# How a nanobody met a Photorhabdus protein

The starting design was a nanobody of 122 residues, modelled with all three of its CDR loops against the strands and an adjoining loop of a small protein from Photorhabdus luminescens subsp. laumondii TTO1. Every structure here came from a model, and every effect on binding was predicted by scoring those structures rather than measured.

Target sequence: MQKIRLWIISNYNYPVIVNNESLVVDIDTDKSIARFTVWDDLSCMLEILDVDTEKYIINERRELASDNEVIEAFKEFHSLLN

Starting nanobody: EVQLVESGGGLVQPGGSLRLSCAASGFTFSRNTMGWFRQAPGQEREFVALIKFLSGGTDYEDSAKGRFTISRDNAKNTVYLQMNSLKPEDTGVYFCAAIFGPSRDARYYDYWGQGTQVTVSS

Residues were numbered sequentially along each chain, without an antibody scheme. In CDR1, the binder's R31 formed salt bridges with the target's D26 and D28, while its backbone and the neighbouring N32 hydrogen-bonded to target R35. In CDR2, K52, F53, L54 and S55 gathered around target E54, with F53 and L54 also covering target I33, L49 and V51 between them. In CDR3, F100 lay across target I33, A34, R35, E47 and L49, and G101 made a backbone hydrogen bond to target Y56.

All substitutions were in the binder, and each variant was built on and compared with the best design so far, called the parent.

## Around target E54 and Y56

The first variant, S55H+G101F, scored far below the parent. Binder S55 had hydrogen-bonded to target E54, and G101 to target Y56, but now the model could not place the nanobody reliably. Two small residues had become rings, so crowding was a plausible cause, although either substitution could have been responsible.

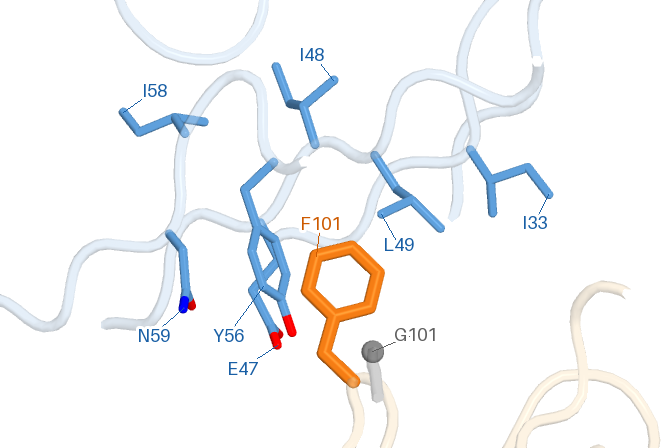
The G101F site is shown with target residues including E47, L49 and Y56, with the old side chain in gray, the new one in orange and the target's residues in blue. These views use one predicted model apiece and draw its polar contacts as dashes; a bond that most other predictions lack is treated as absent in the text.

With I99G+A106L, both in CDR3, predicted affinity increased. I99 had only grazed target Y56, G99 made no lasting contact, and position 106 made none before or after. The visible gain lay elsewhere, as binder Y108 settled against target Y56 and N59. The substitutions may have let the loop sit differently, but their contributions could not be separated. This variant became the parent.

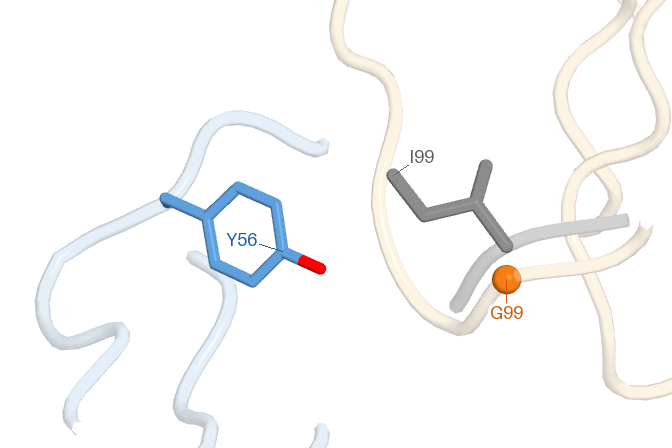
The I99G substitution is shown beside target Y56.

L54F, in CDR2, brought computed binding down. The leucine had touched target I33, V51 and E54 and made a backbone hydrogen bond to E54. The phenylalanine traded V51 for L49 and lost that bond, while its neighbour F53 lost both L49 and its own backbone bond to E54. New contacts, including a salt bridge from binder K52 to target E54, did not make up the difference. The larger ring seemed to compete with F53 for the same surface.

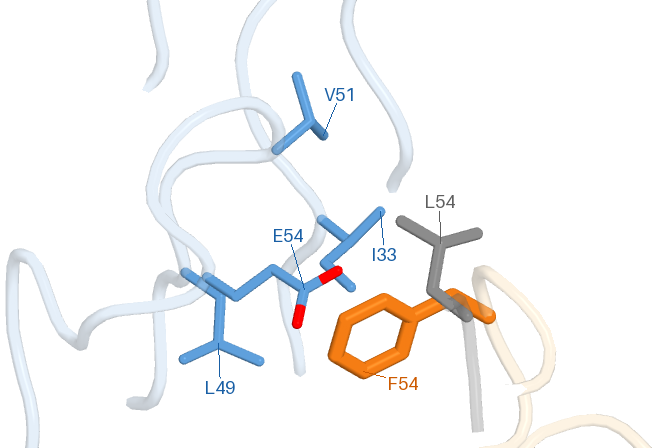
L54F is shown among target I33, L49, V51 and E54.

The CDR3 pair P102S+Y108R was strongly disfavored by the calculation. P102 had rested against target E54, whereas the serine only brushed Y56. The arginine at 108 kept target N59 but let go of Y56, and binder F53 again lost its backbone bond to E54. Proline restrains a loop and tyrosine offers a broad packing face, and losing either property could have mattered.

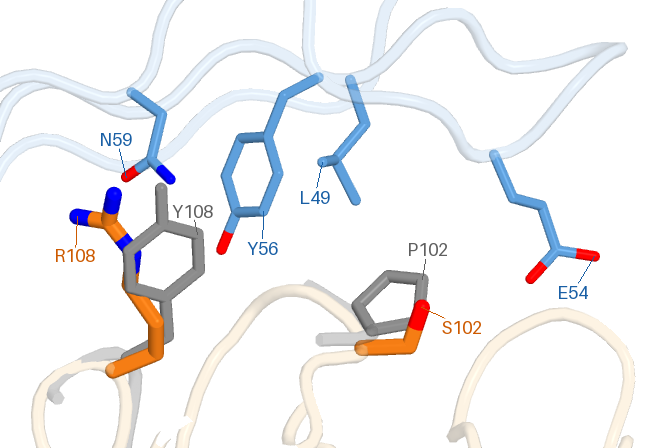
P102S and Y108R are shown with target L49, E54, Y56 and N59.

Back in CDR2, K52A+S55G caused a large decrease in predicted affinity. In the parent, K52 lay against target E54 and S55 hydrogen-bonded to it. With both side chains trimmed, no dependable binding arrangement emerged. This suggested that the glutamate needed at least one of these partners, without showing which.

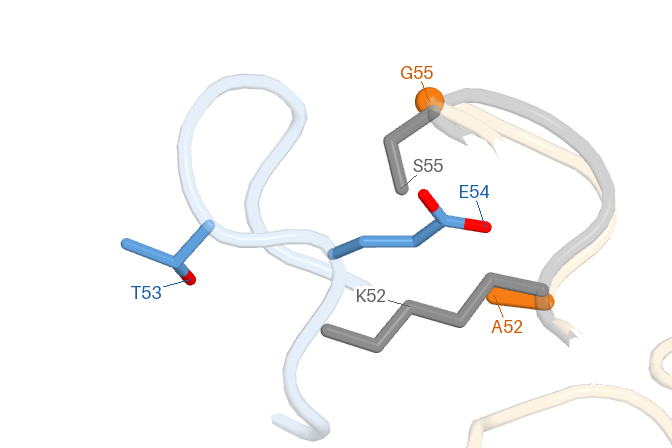
K52A and S55G are laid onto the earlier design's pose, next to target T53 and E54.

F53P+P102K, spanning CDR2 and CDR3, scored far below the parent. F53 had covered target I33 and L49 and bonded through its backbone to E54, which P102 also touched. The variant's position on the target was too uncertain to read contacts from. A proline at 53 removed both an aromatic ring and a backbone NH, a likely cost, though the lysine at 102 may have contributed too.

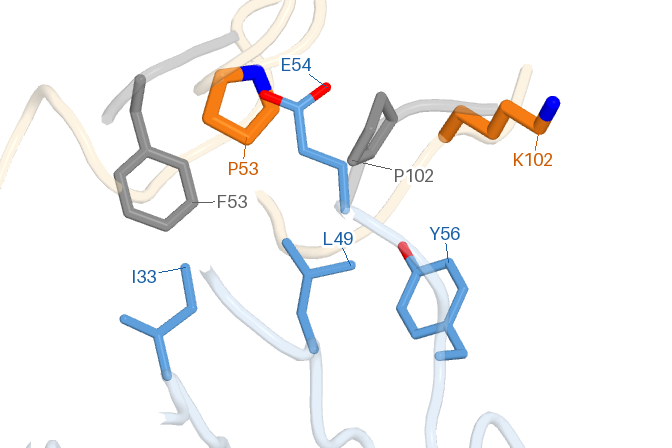
F53P and P102K appear with target I33, L49, E54 and Y56.

## Across the strands, from target D26 to R61

For R31D+Y108L, computed binding went down. The aspartate in CDR1 kept the backbone bond to target R35, but the salt bridges to D26 and D28 gave way to a negative charge close to D26. In CDR3, the leucine touched target Y56 and N59 as the tyrosine had. Target R61 gained a backbone hydrogen bond with binder R107 and a salt bridge with binder D110, while binder L54 slipped off target I33. The charge reversal looked the likelier cause, though this variant alone could not establish that.

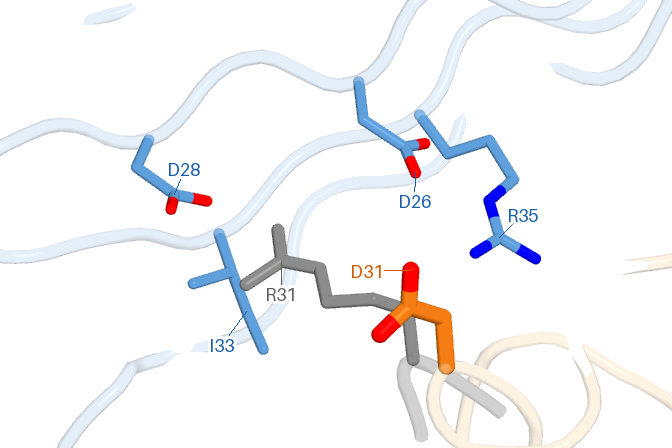
R31D is shown with target D26, D28, I33 and R35.

L54I+G101R sharply decreased predicted affinity. In the parent, L54 made a backbone bond to target E54 and G101 made one to Y56, but the variant had no trustworthy placement. Isoleucine branches closer to the backbone than leucine does, and arginine needs far more room than glycine, so either might have disturbed a close approach of the main chain.

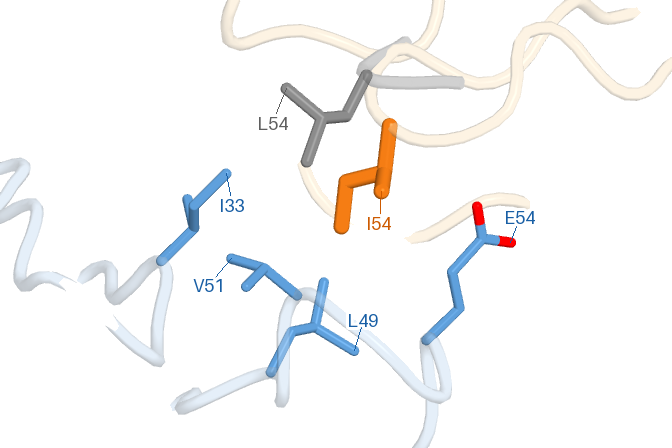
L54I is drawn alongside target I33, L49, V51 and E54.

D110W, late in CDR3, scored about level with the parent. The aspartate had leaned on target W39, close to the like charge of E47. Tryptophan kept W39, reached R61 and removed that repulsion, and binder Y108 picked up target M45. However, binder R31 lost its salt bridge to D26, so gains and losses may have cancelled. The substitution was not carried forward.

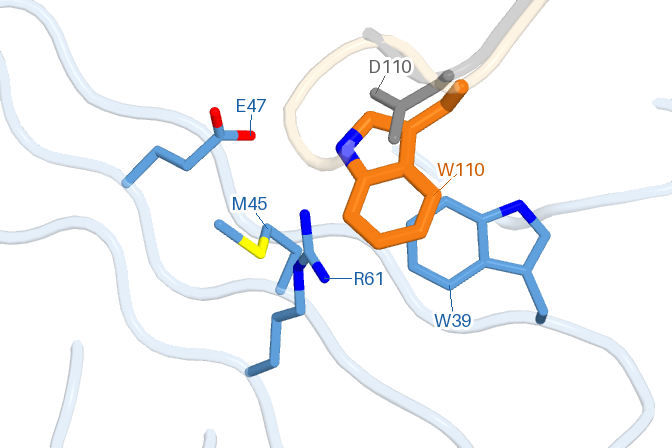
D110W is shown with target W39, M45, E47 and R61.

Y108L on its own was favored by the calculation. The leucine maintained the contacts with target Y56 and N59, and binder D110 gained a salt bridge to target R61. A more compact hydrophobic side chain may have fitted this patch better and allowed the nearby loop to adjust. The result also pinned the earlier decline of R31D+Y108L on R31D, the only difference between the two variants. Y108L joined I99G and A106L in the new parent.

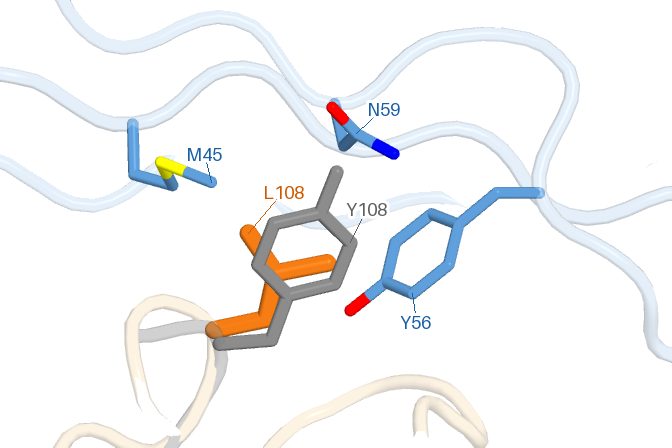
Y108L appears beside target M45, Y56 and N59.

## The patch at target I33 and L49, and its rim

With F100M in CDR3, predicted affinity decreased. Methionine reached the same target residues as phenylalanine, namely I33, A34, R35, E47 and L49, and the only other change was that binder R31 came near the like charge of target R35. The contacts therefore explained little. A flat, rigid ring may have filled this surface better than a flexible chain.

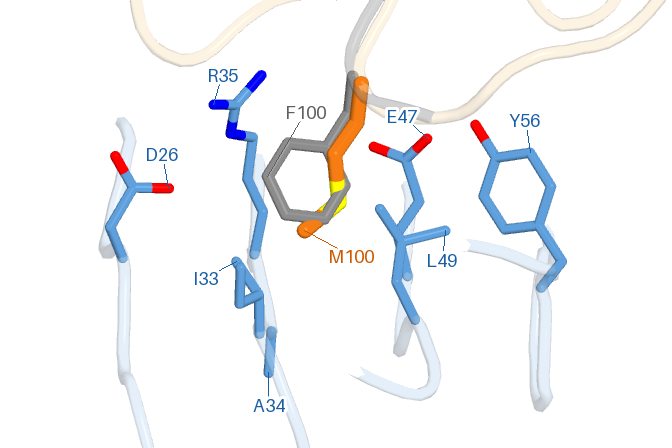
F100M is shown among target residues including I33, A34, R35, E47 and L49.

Y111F, at the end of CDR3, left computed binding essentially unchanged. The tyrosine had only skimmed target N19 and S22, and the phenylalanine skimmed N19 alone, so the hydroxyl appeared to contribute little. The salt bridge between binder D110 and target R61 also vanished at no evident cost, which argued against crediting that bridge alone for the gain from Y108L. The parent kept its tyrosine.

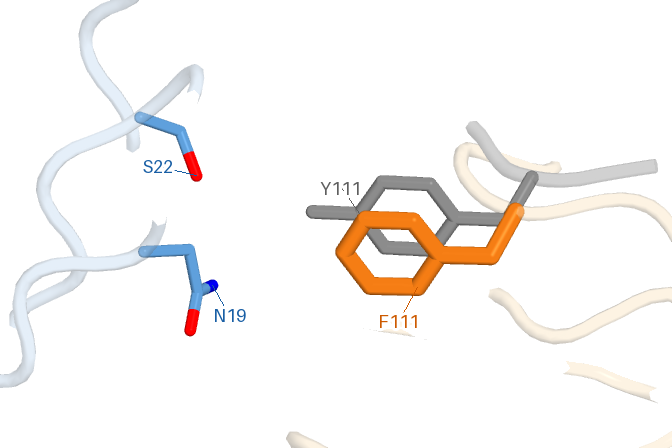
Y111F is drawn with target N19 and S22.

The variant F100Y+L108T, again in CDR3, scored far below the parent. Tyrosine retained the contacts of F100 and added hydrogen bonds to the backbone of target I33 and A34. Threonine, however, lost target Y56 and N59 and found no stable replacement. Target E54 also lost its backbone bond with binder F53 and its contact with P102, and the bridge from binder D110 to target R61 broke. Whichever substitution drove these losses, extra hydrogen bonds did not guarantee a better interface.

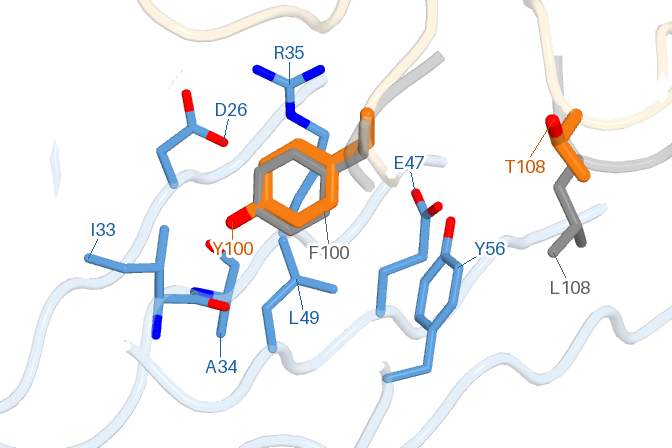
F100Y and L108T are shown with target residues including I33, A34, R35 and Y56.

With F53Q+R107E, computed binding fell steeply. The glutamine in CDR2 still touched target I33 but lost L49 and the backbone bond to E54. In CDR3, R107 had been in only marginal contact with target R61, and the glutamate had no consistent partner. Although binder D110 gained a salt bridge to target R35, R31 lost its backbone bond to that residue, and binder P102 and L108 came away from target E54 and Y56, respectively. Losing the ring at 53 seemed the more plausible trigger, but it was not tested alone.

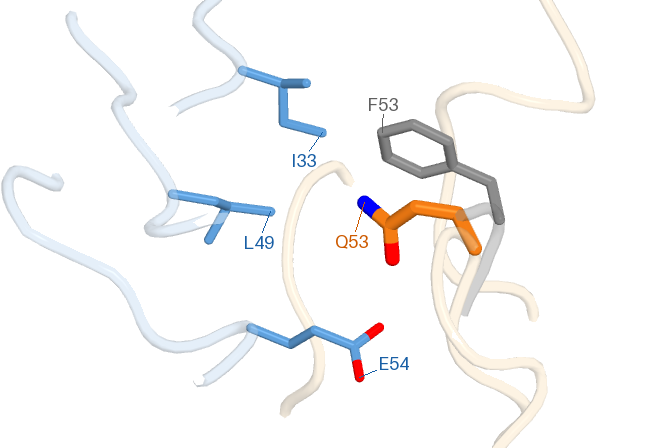
F53Q is shown next to target I33, L49 and E54.

K52D+F100L was heavily disfavored by the calculation. K52 had lain against target E54 and F100 had spanned the patch around I33 and L49, and without them the model settled on no convincing complex. An aspartate near E54 would be expected to repel it, and leucine offered less surface than phenylalanine. Either effect, or both, could have accounted for the result.

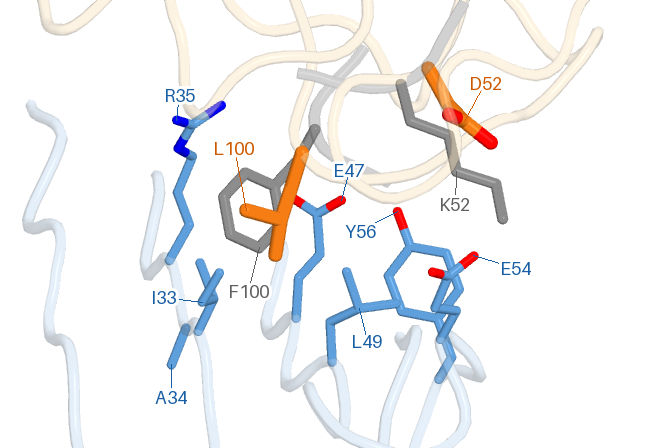
K52D and F100L appear with target residues including I33, R35, L49 and E54.

## CDR1, CDR2 and their charged partners

N32H+L54H scored below the parent. In CDR1, histidine preserved the hydrogen bond that N32 had made to target R35. In CDR2, histidine touched target I33 and E54 but lost V51 and the backbone bond to E54. Much as with L54F, binder F53 lost L49 and its own backbone bond, while K52 gained a salt bridge to E54. Binder R31 also pressed against target D26 and neared the like charge of R35, and L108 left target N59. The repeated pattern suggested that a ring at 54 unsettled CDR2, although N32H could not be ruled out.

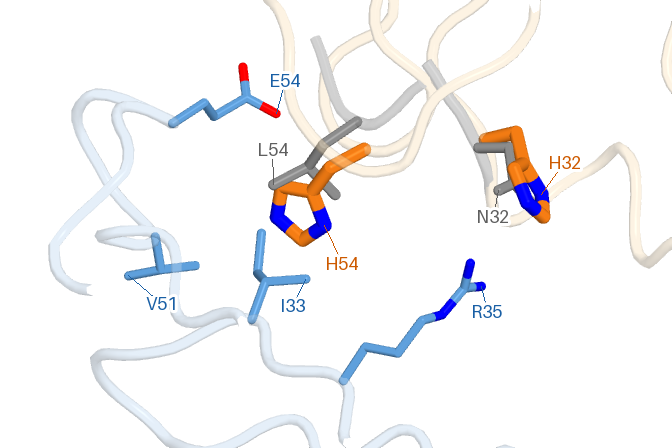
N32H and L54H are shown with target I33, R35, V51 and E54.

R31G, in CDR1, greatly decreased predicted affinity. The arginine had formed salt bridges with target D26 and D28 and a backbone bond with R35, and with glycine there the nanobody could not be positioned with any certainty. Together with R31D, this implied that a positive side chain facing the acidic patch helped to anchor the binder. Glycine may also have loosened the loop.

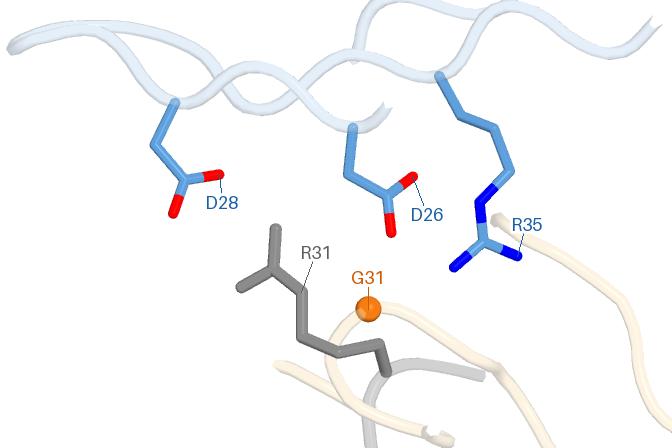
R31G is shown with target D26, D28 and R35.

## The interface as a whole

The best design carried I99G+A106L+Y108L. It scored far above the starting nanobody, and its interface was predicted with confidence. All three substitutions lay in CDR3, and only L108 was in steady contact with the target.

Final nanobody: EVQLVESGGGLVQPGGSLRLSCAASGFTFSRNTMGWFRQAPGQEREFVALIKFLSGGTDYEDSAKGRFTISRDNAKNTVYLQMNSLKPEDTGVYFCAAGFGPSRDLRLYDYWGQGTQVTVSS

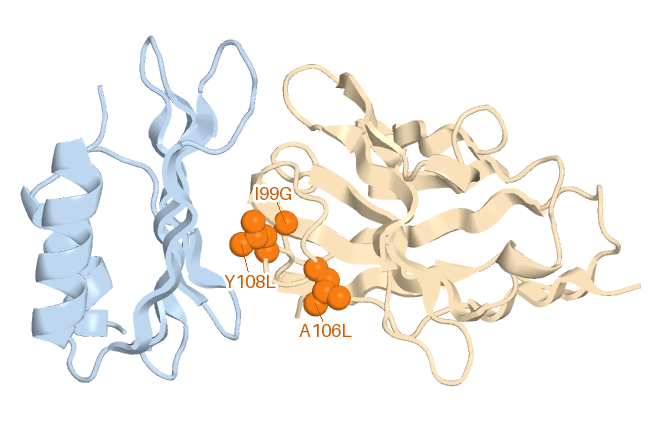
The whole final complex is shown with the target in pale blue, the binder in pale orange and the side chains that differ from the start as orange spheres.

The predictions favored a binder with a hydrophobic centre and polar anchors around it. At the centre, they preferred phenylalanine at 100, and apparently at 53, over target I33 and L49. In CDR1 they favored arginine at 31 facing target D26 and D28, with N32 hydrogen-bonding to R35. Around target E54, the best design kept K52, a leucine at 54, a small polar S55 and P102, with G101 bonded to Y56, although of these only position 54 was tested alone. Against target Y56 and N59, leucine at 108 was preferred to tyrosine, in a loop that already carried G99 and L106. Positions 110 and 111 each tolerated the one substitution tried.

What the calculation disfavored was removing or reversing the charge at 31, placing a ring at 54, or exchanging the ring at 100 for a flexible chain. On the weaker evidence of paired substitutions, it also argued against bulk at 101, a short or acidic residue at 52, and a polar or charged replacement at 108. Overall, it favored keeping the backbone hydrogen bonds to target E54 intact while CDR3 gained hydrophobic contact around target Y56.